Side-chain replacements in an antibody Fv directed at UPF0102 protein NY78_3972

An arginine on a loop was the most distinctive residue of the site on the target, UPF0102 protein NY78_3972 from Desulfovibrionales. In the starting complex it lay among side chains from both domains of the binder, an antibody Fv. The rest of the site was largely helical, with further arginines and several nonpolar residues. All structures and binding effects described here were predicted by computation, and none was measured.

Target sequence: MCAKHLDFGREGEACAEALLSAKGYVVVARNFSTRGGEVDLICRDGDTLVFVEVKARQAGSLARPDEAVTPAKRRKLVRAASAYLSEQDLWDRPCRFDVVAVVSTAGRLTATHLPDAFSLEDAGPAGQLYQPW

Starting design: VH: EVQLVESGGGLVQPGRSLRLSCTASGFKFSSSFMSWVRQAPGKGLEWVAEIQSKSKNYHTEYAESVKGRFTISRDDSKSIVYLQMNSLRTEDTALYYCTREDTEIGPSGLFDIEFMDVWGKGTTVTVSS VL: DIQMTQSPSSVSASVGDRVTITCRASQSIGIYLNWYQQKPGKAPKLLIYAADILASGVPSRFSGSGSGTDFTLTISSLQPEDFASYFCQQVLSYPITFGGGTKVEME

The predicted pose of the binder on its target:
């Protein structure tokens, strides 16, 4: 449950961070941007690096938060992950891409965590997250 | 035809300023990332600066060797990229290329990669006493 | 900064020879590596992107391989128009960096 009266955009990210922290994830970076890539949160879930996209919606919209990550957004997340792994020399770490969907109802934020939010199988025959060789 | 034409090079003394221009034609300039790359005589290629498209709020990045002295900018209405070079040093002597960056999606669809697909002929900057 | 080290700095070869040029990154860059060809007095031209994908119009005698830190450009049978300088480029992180170049000369 997130604080009320916060700006929805930043509040959505804070709400997502609070949810993931409550699950025992450790936030290691926020709003990481690189050449051609960006990611809202980078966390550790044990030994696994988790790259998180936060999607926010107002309740009362006829549309539910889109759980799917668009192909273009997937490429940006993979780019950010590759840059982070290079910078931190963490190429041997397992990694994962998650979504946190944040819905505002009457100024109150509710977050839902969607682990492994997209499958790489749809992007090609490999079906795996990018890892260095 | 896609074309980049650089101008504004010349001979200047250390500490002085120059402004390079790059006129683009034959593509949607406002949607492209643009860079300057320089090549000292008989040497390799050195990336200098990049300016991103309007949709990226014209974000800029610089090589450490020029940060604080050079400013990249663009005028989308004229399809021109500029490089304002202040506090010039002898090590800034080079042929300066203007480049367009493009992006391709990899075969798996899992990544994209940038490259410099169009280059001008360059304009020469000589900094000497 | 990610430094790109090319070797050799030059190679003398004859038409028909197999030529191999290497590029090493100071830290892993995955597949975010491009190759450029530059003929004397001309601007560079994109040859290979993403380590091993030929740019449009590039002859099949050119090939690229590698990932992570070690990359190779191969010309399987050198042609007269292939005498040029070759540069690798990483595009994973700012600053964008090029290798020092390899000059392929006629022996």

Binder residues carry the prefix H: for the heavy chain or L: for the light chain, and target residues carry none. Numbering is sequential along each chain and follows no antibody scheme. Each step made one replacement in the baseline, the best design up to that point.

At the start, the loop arginine, R35, formed salt bridges with H:E50, H:E101 and H:E114 and lay against L:Y94 and L:I96. On the nearby helix, R75 paired with H:D112 and R79 with H:E114. The light chain covered S82, A83 and S86 and extended to W91.

Step 1 replaced G with V at position L:30, in CDR-L1, and the modelled interface improved. The glycine had only grazed W91, whereas the valine rested against both W91 and L129. In CDR-H3, H:S108 gained contact with A123, and H:F111 with V78 and A126. A small branched side chain probably covered nonpolar surface that glycine had left open. L:V30 was carried forward.

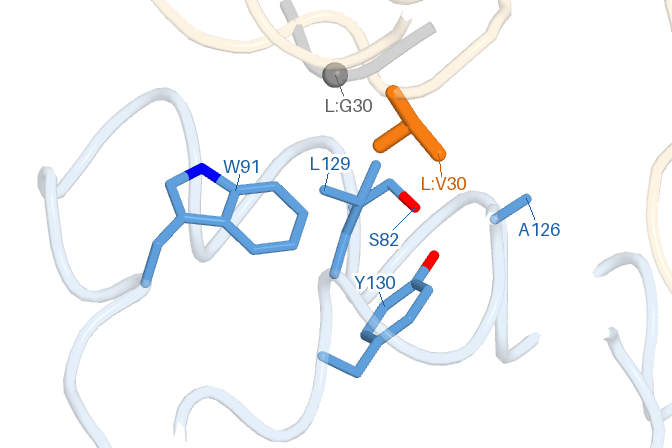
G to V at position L:30, with the old residue in gray, the new one in orange and target residues including W91, L129 and Y130 in blue. Only one of the repeated predictions is pictured each time, with dashes for its possible hydrogen bonds; some don't hold up in repeat predictions, and the text doesn't count them.

In step 2, Y to F at position L:94, in CDR-L3, was strongly disfavored by the calculation. The tyrosine had lain against R35, but the variant could not be placed reliably on the target, so its contacts could not be read. Since phenylalanine lacks only the hydroxyl, a polar group may matter beside this charged residue. The tyrosine was kept.

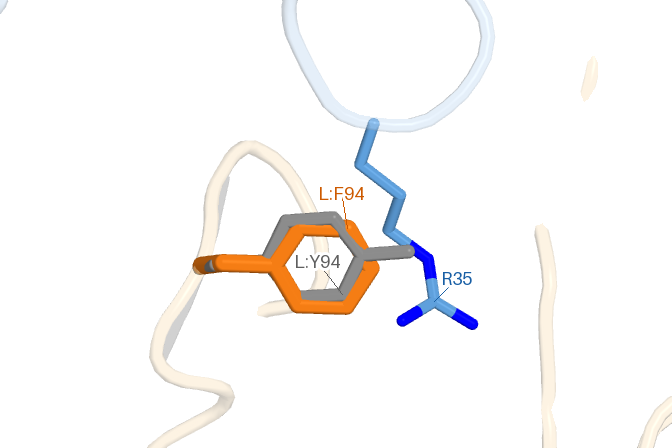
Y to F at position L:94, shown with target residue R35.

Step 3 changed L to S at position H:110, in CDR-H3, and computed binding went down. The leucine had touched R74, L120 and A123. The serine contacted A123 and G124 and made a hydrogen bond to the A123 backbone, but reached neither R74 nor L120. Nearby, H:S108, H:F111 and H:D112 lost packing against A123, V78 and R75, respectively, although H:D112 gained a salt bridge with R79. The new polar interactions apparently did not compensate for the lost packing, and the baseline stood.

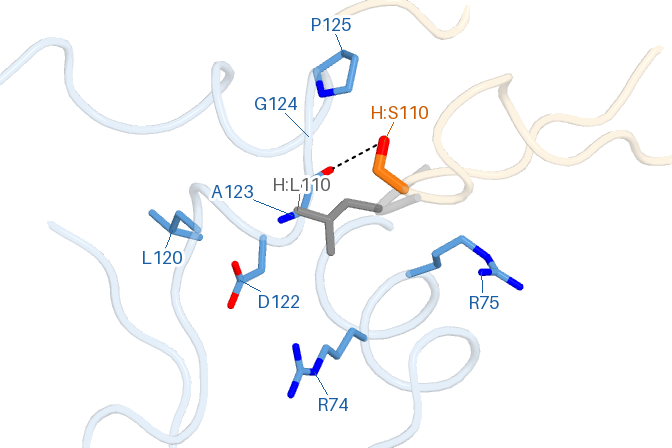
L to S at position H:110, among target residues including R74, L120, A123 and G124.

The calculation favored step 4, F to L at position H:33, in CDR-H1. The phenylalanine had made no persistent contact with the target, and the leucine only brushed R35. Elsewhere, a close approach between the positive charges of H:K56 and K76 disappeared, as did packing between L:Q27 and S86. Direct contacts explained little, though the smaller side chain may have let the neighboring loops settle with less repulsion. H:L33 joined L:V30 in the baseline.

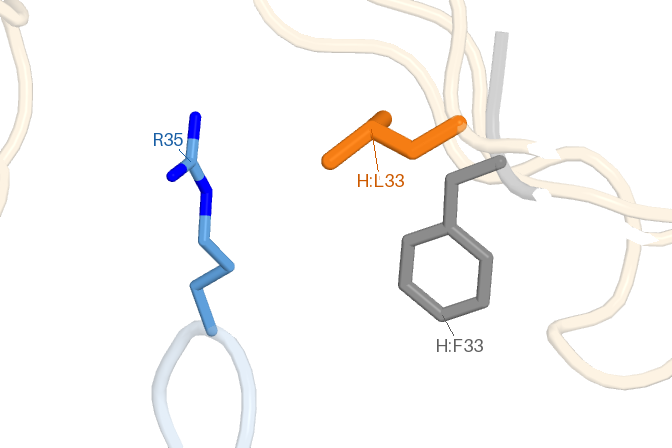
F to L at position H:33, shown with target residue R35.

Step 5, I to V at position L:96, in CDR-L3, left computed binding essentially unchanged. Valine lay against R35 as isoleucine had, and H:F111 gained contact with Y130. The extra methylene of isoleucine thus seemed unimportant for flanking the arginine. The replacement was not carried forward.

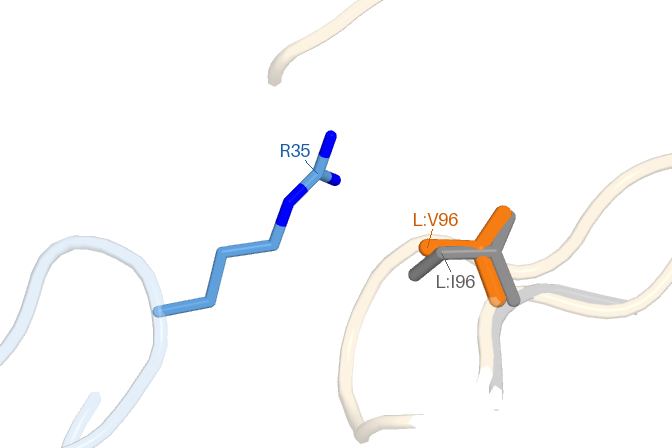
I to V at position L:96, next to target residue R35.

With V to Y at position L:30, in step 6, the modelled interface deteriorated. In the baseline the valine contacted W91, L129 and Y130, of which the tyrosine retained only W91. H:F111 also lost A126, while L:Y32 gained S82. Taken with step 1, this suggested a space that glycine underfilled and that a large aromatic ring fitted poorly. Valine remained in place.

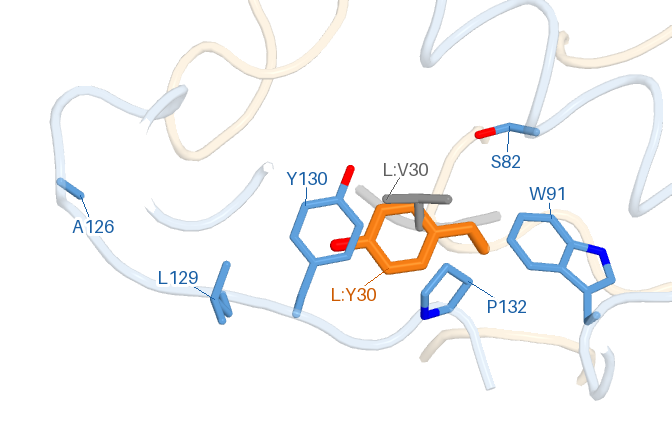
V to Y at position L:30, with target residues including W91, A126, L129 and Y130.

Step 7 replaced L with W at position L:92, in CDR-L3, and computed binding fell sharply. The leucine had sat against S82 and A83, small residues on the face of the helix. No dependable binding geometry emerged for the variant. The indole may have been too bulky for such a close approach to the helix, and the leucine was retained.

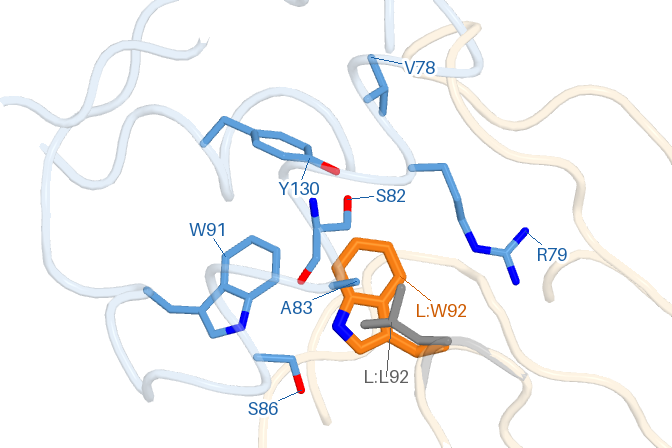
L to W at position L:92, with the variant laid onto the earlier design's pose near target residues including R79, S82, A83 and S86.

Step 8, L to K at position L:92, was also heavily disfavored by the calculation. The placement of the variant was again too uncertain to show what became of the contacts with S82 and A83. Lysine would bring a positive charge to a close-packed spot near R79, a plausible cost. Steps 7 and 8 together pointed to a need for an uncharged side chain of moderate size, and the baseline was unchanged.

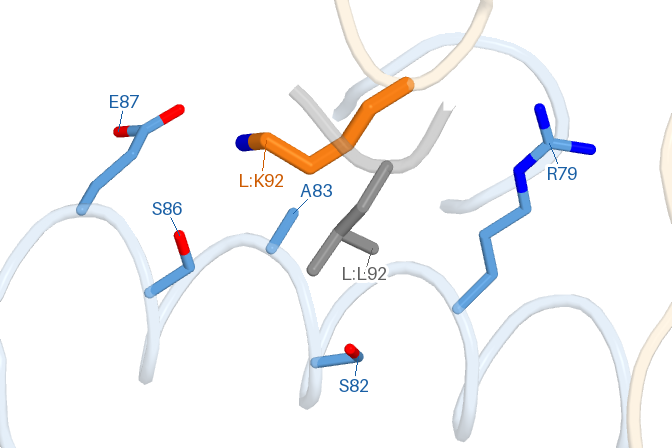
L to K at position L:92, with target residues R79, S82, A83, S86 and E87.

In step 9, Y to Q at position L:32, in CDR-L1, caused the modelled interface to deteriorate. The tyrosine had leaned on R79, which the glutamine scarcely reached. L:Q27 gained packing against S86 and D89, and L:Y94 against T34, but CDR-H3 lost packing against R75, L120 and A126. An aromatic ring offers a broad face to an arginine, and here it may also have helped to position the heavy-chain loop. L:Y32 stayed.

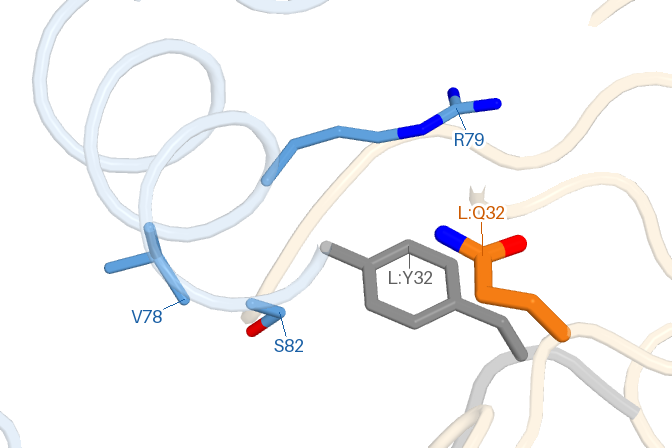
Y to Q at position L:32, with target residues V78, R79 and S82.

Computed binding held about level in step 10, Y to N at position L:94. The asparagine preserved the packing against R35 and added a hydrogen bond to it, while H:E114 lost its packing against the same residue. Set beside the phenylalanine of step 2, this implied that hydrogen-bonding capacity mattered more here than an aromatic ring. The baseline kept its tyrosine.

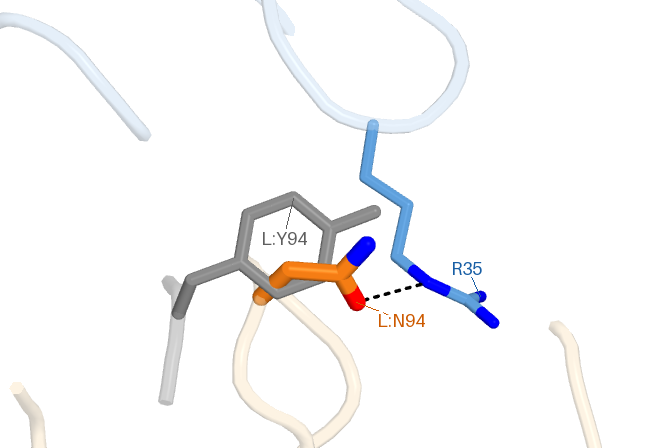
Y to N at position L:94, beside target residue R35.

Step 11 changed F to M at position H:111, in CDR-H3, and was disfavored by the calculation. The phenylalanine had spanned V78 and A126, whereas the methionine contacted only V78. L:V30 also lost its contact with L129. The rigid ring probably bridged these separate helical segments better than a narrow, flexible chain could. The replacement was dropped.

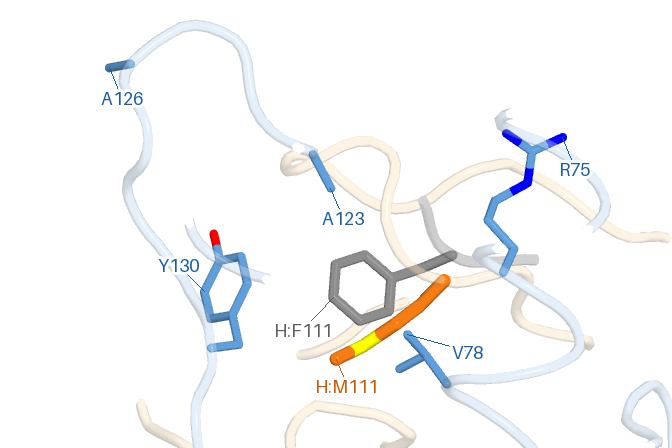
F to M at position H:111, with target residues R75, V78, A123, A126 and Y130.

The modelled interface deteriorated severely in step 12, E to R at position H:50, in CDR-H2. The glutamate had formed a salt bridge with R35, and the arginine found no stable partner on the target. New hydrogen bonds from the L:L92 backbone to T34 and from L:Y94 to R35 did not offset this. The likely cause was the charge reversal, which removed an ion pair and put a positive group among the residues that received R35. H:E50 was retained.

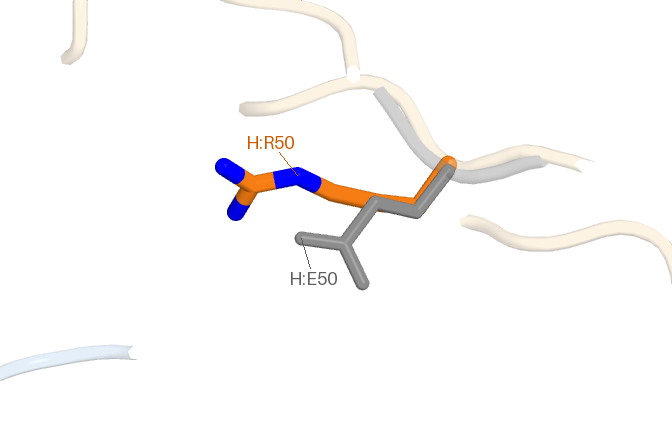
E to R at position H:50, with the old binder laid onto the new pose and no target residue close enough to be drawn.

Step 13 replaced L with F at position H:110, and computed binding went down. The ring kept contact with R74 and A123 but not with L120, and H:S108 and H:F111 lost A123 and V78, respectively. In the light chain, L:Q27 exchanged a hydrogen bond to the S86 backbone for packing on that residue, and L:L92 and L:Y94 gained contact with T34. Serine and phenylalanine had both lost L120 and disturbed the same neighbors, which suggested that the shape of leucine mattered as well as its nonpolar character. The baseline stood.

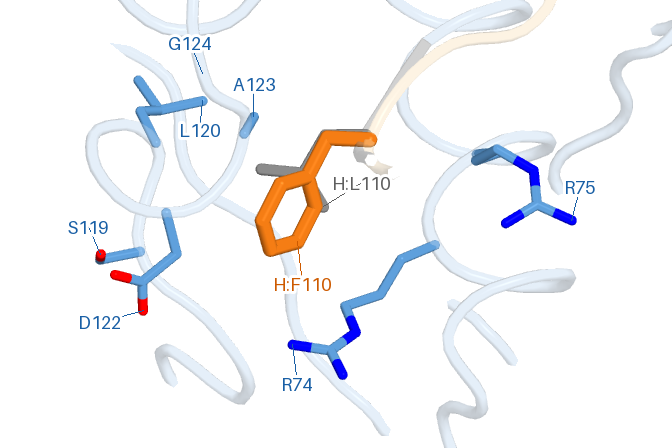
L to F at position H:110, among target residues including R74, R75, L120 and A123.

In step 14, G to D at position H:106, in CDR-H3, computed binding went up. Neither residue was in sustained contact with the target, so the contacts did not explain the result. Aspartate may have restrained the loop or complemented the positive charge of the site from a distance. The replacement was adopted.

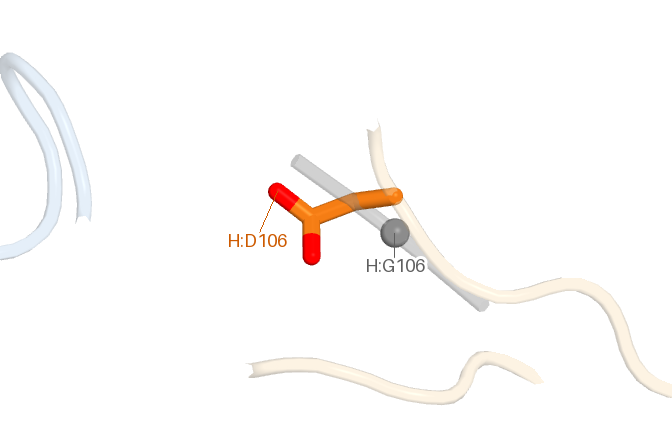
G to D at position H:106, with no target residue near enough to be drawn.

The best design overall combined G to V at position L:30, F to L at position H:33 and G to D at position H:106. The calculation favored it over the start by a wide margin, and its interface was predicted with confidence.

Final design: VH: EVQLVESGGGLVQPGRSLRLSCTASGFKFSSSLMSWVRQAPGKGLEWVAEIQSKSKNYHTEYAESVKGRFTISRDDSKSIVYLQMNSLRTEDTALYYCTREDTEIDPSGLFDIEFMDVWGKGTTVTVSS VL: DIQMTQSPSSVSASVGDRVTITCRASQSIVIYLNWYQQKPGKAPKLLIYAADILASGVPSRFSGSGSGTDFTLTISSLQPEDFASYFCQQVLSYPITFGGGTKVEME

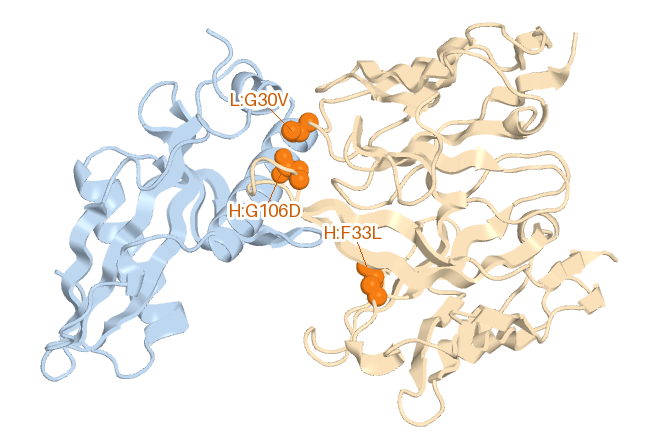
The whole final complex, with the target in pale blue, the binder in pale orange and the side chains that differ from the start as orange spheres.

Overall, the predictions favored a binder that met the target's arginines with acidic side chains: H:E50, H:E101 and H:E114 at R35, H:D112 at R75, and H:E114 again at R79. Of these, only H:50 was varied. Beside R35 they accepted a hydrogen-bonding residue, tyrosine or asparagine, at L:94 and either isoleucine or valine at L:96, and against R79 they preferred tyrosine at L:32. They also favored leucine at H:33 and aspartate at H:106, despite little or no direct contact.

On the nonpolar surfaces, the predictions favored closely matched shapes: valine at L:30 against W91, L129 and Y130, leucine at L:92 against S82 and A83, leucine at H:110 reaching L120, and phenylalanine at H:111 across V78 and A126. They disfavored aromatic rings at L:30 and H:110, serine at H:110, and loss of the ring at L:32 or H:111. The changes most to be avoided, by predicted cost, were a positive charge at H:50 or L:92, tryptophan at L:92, and phenylalanine at L:94.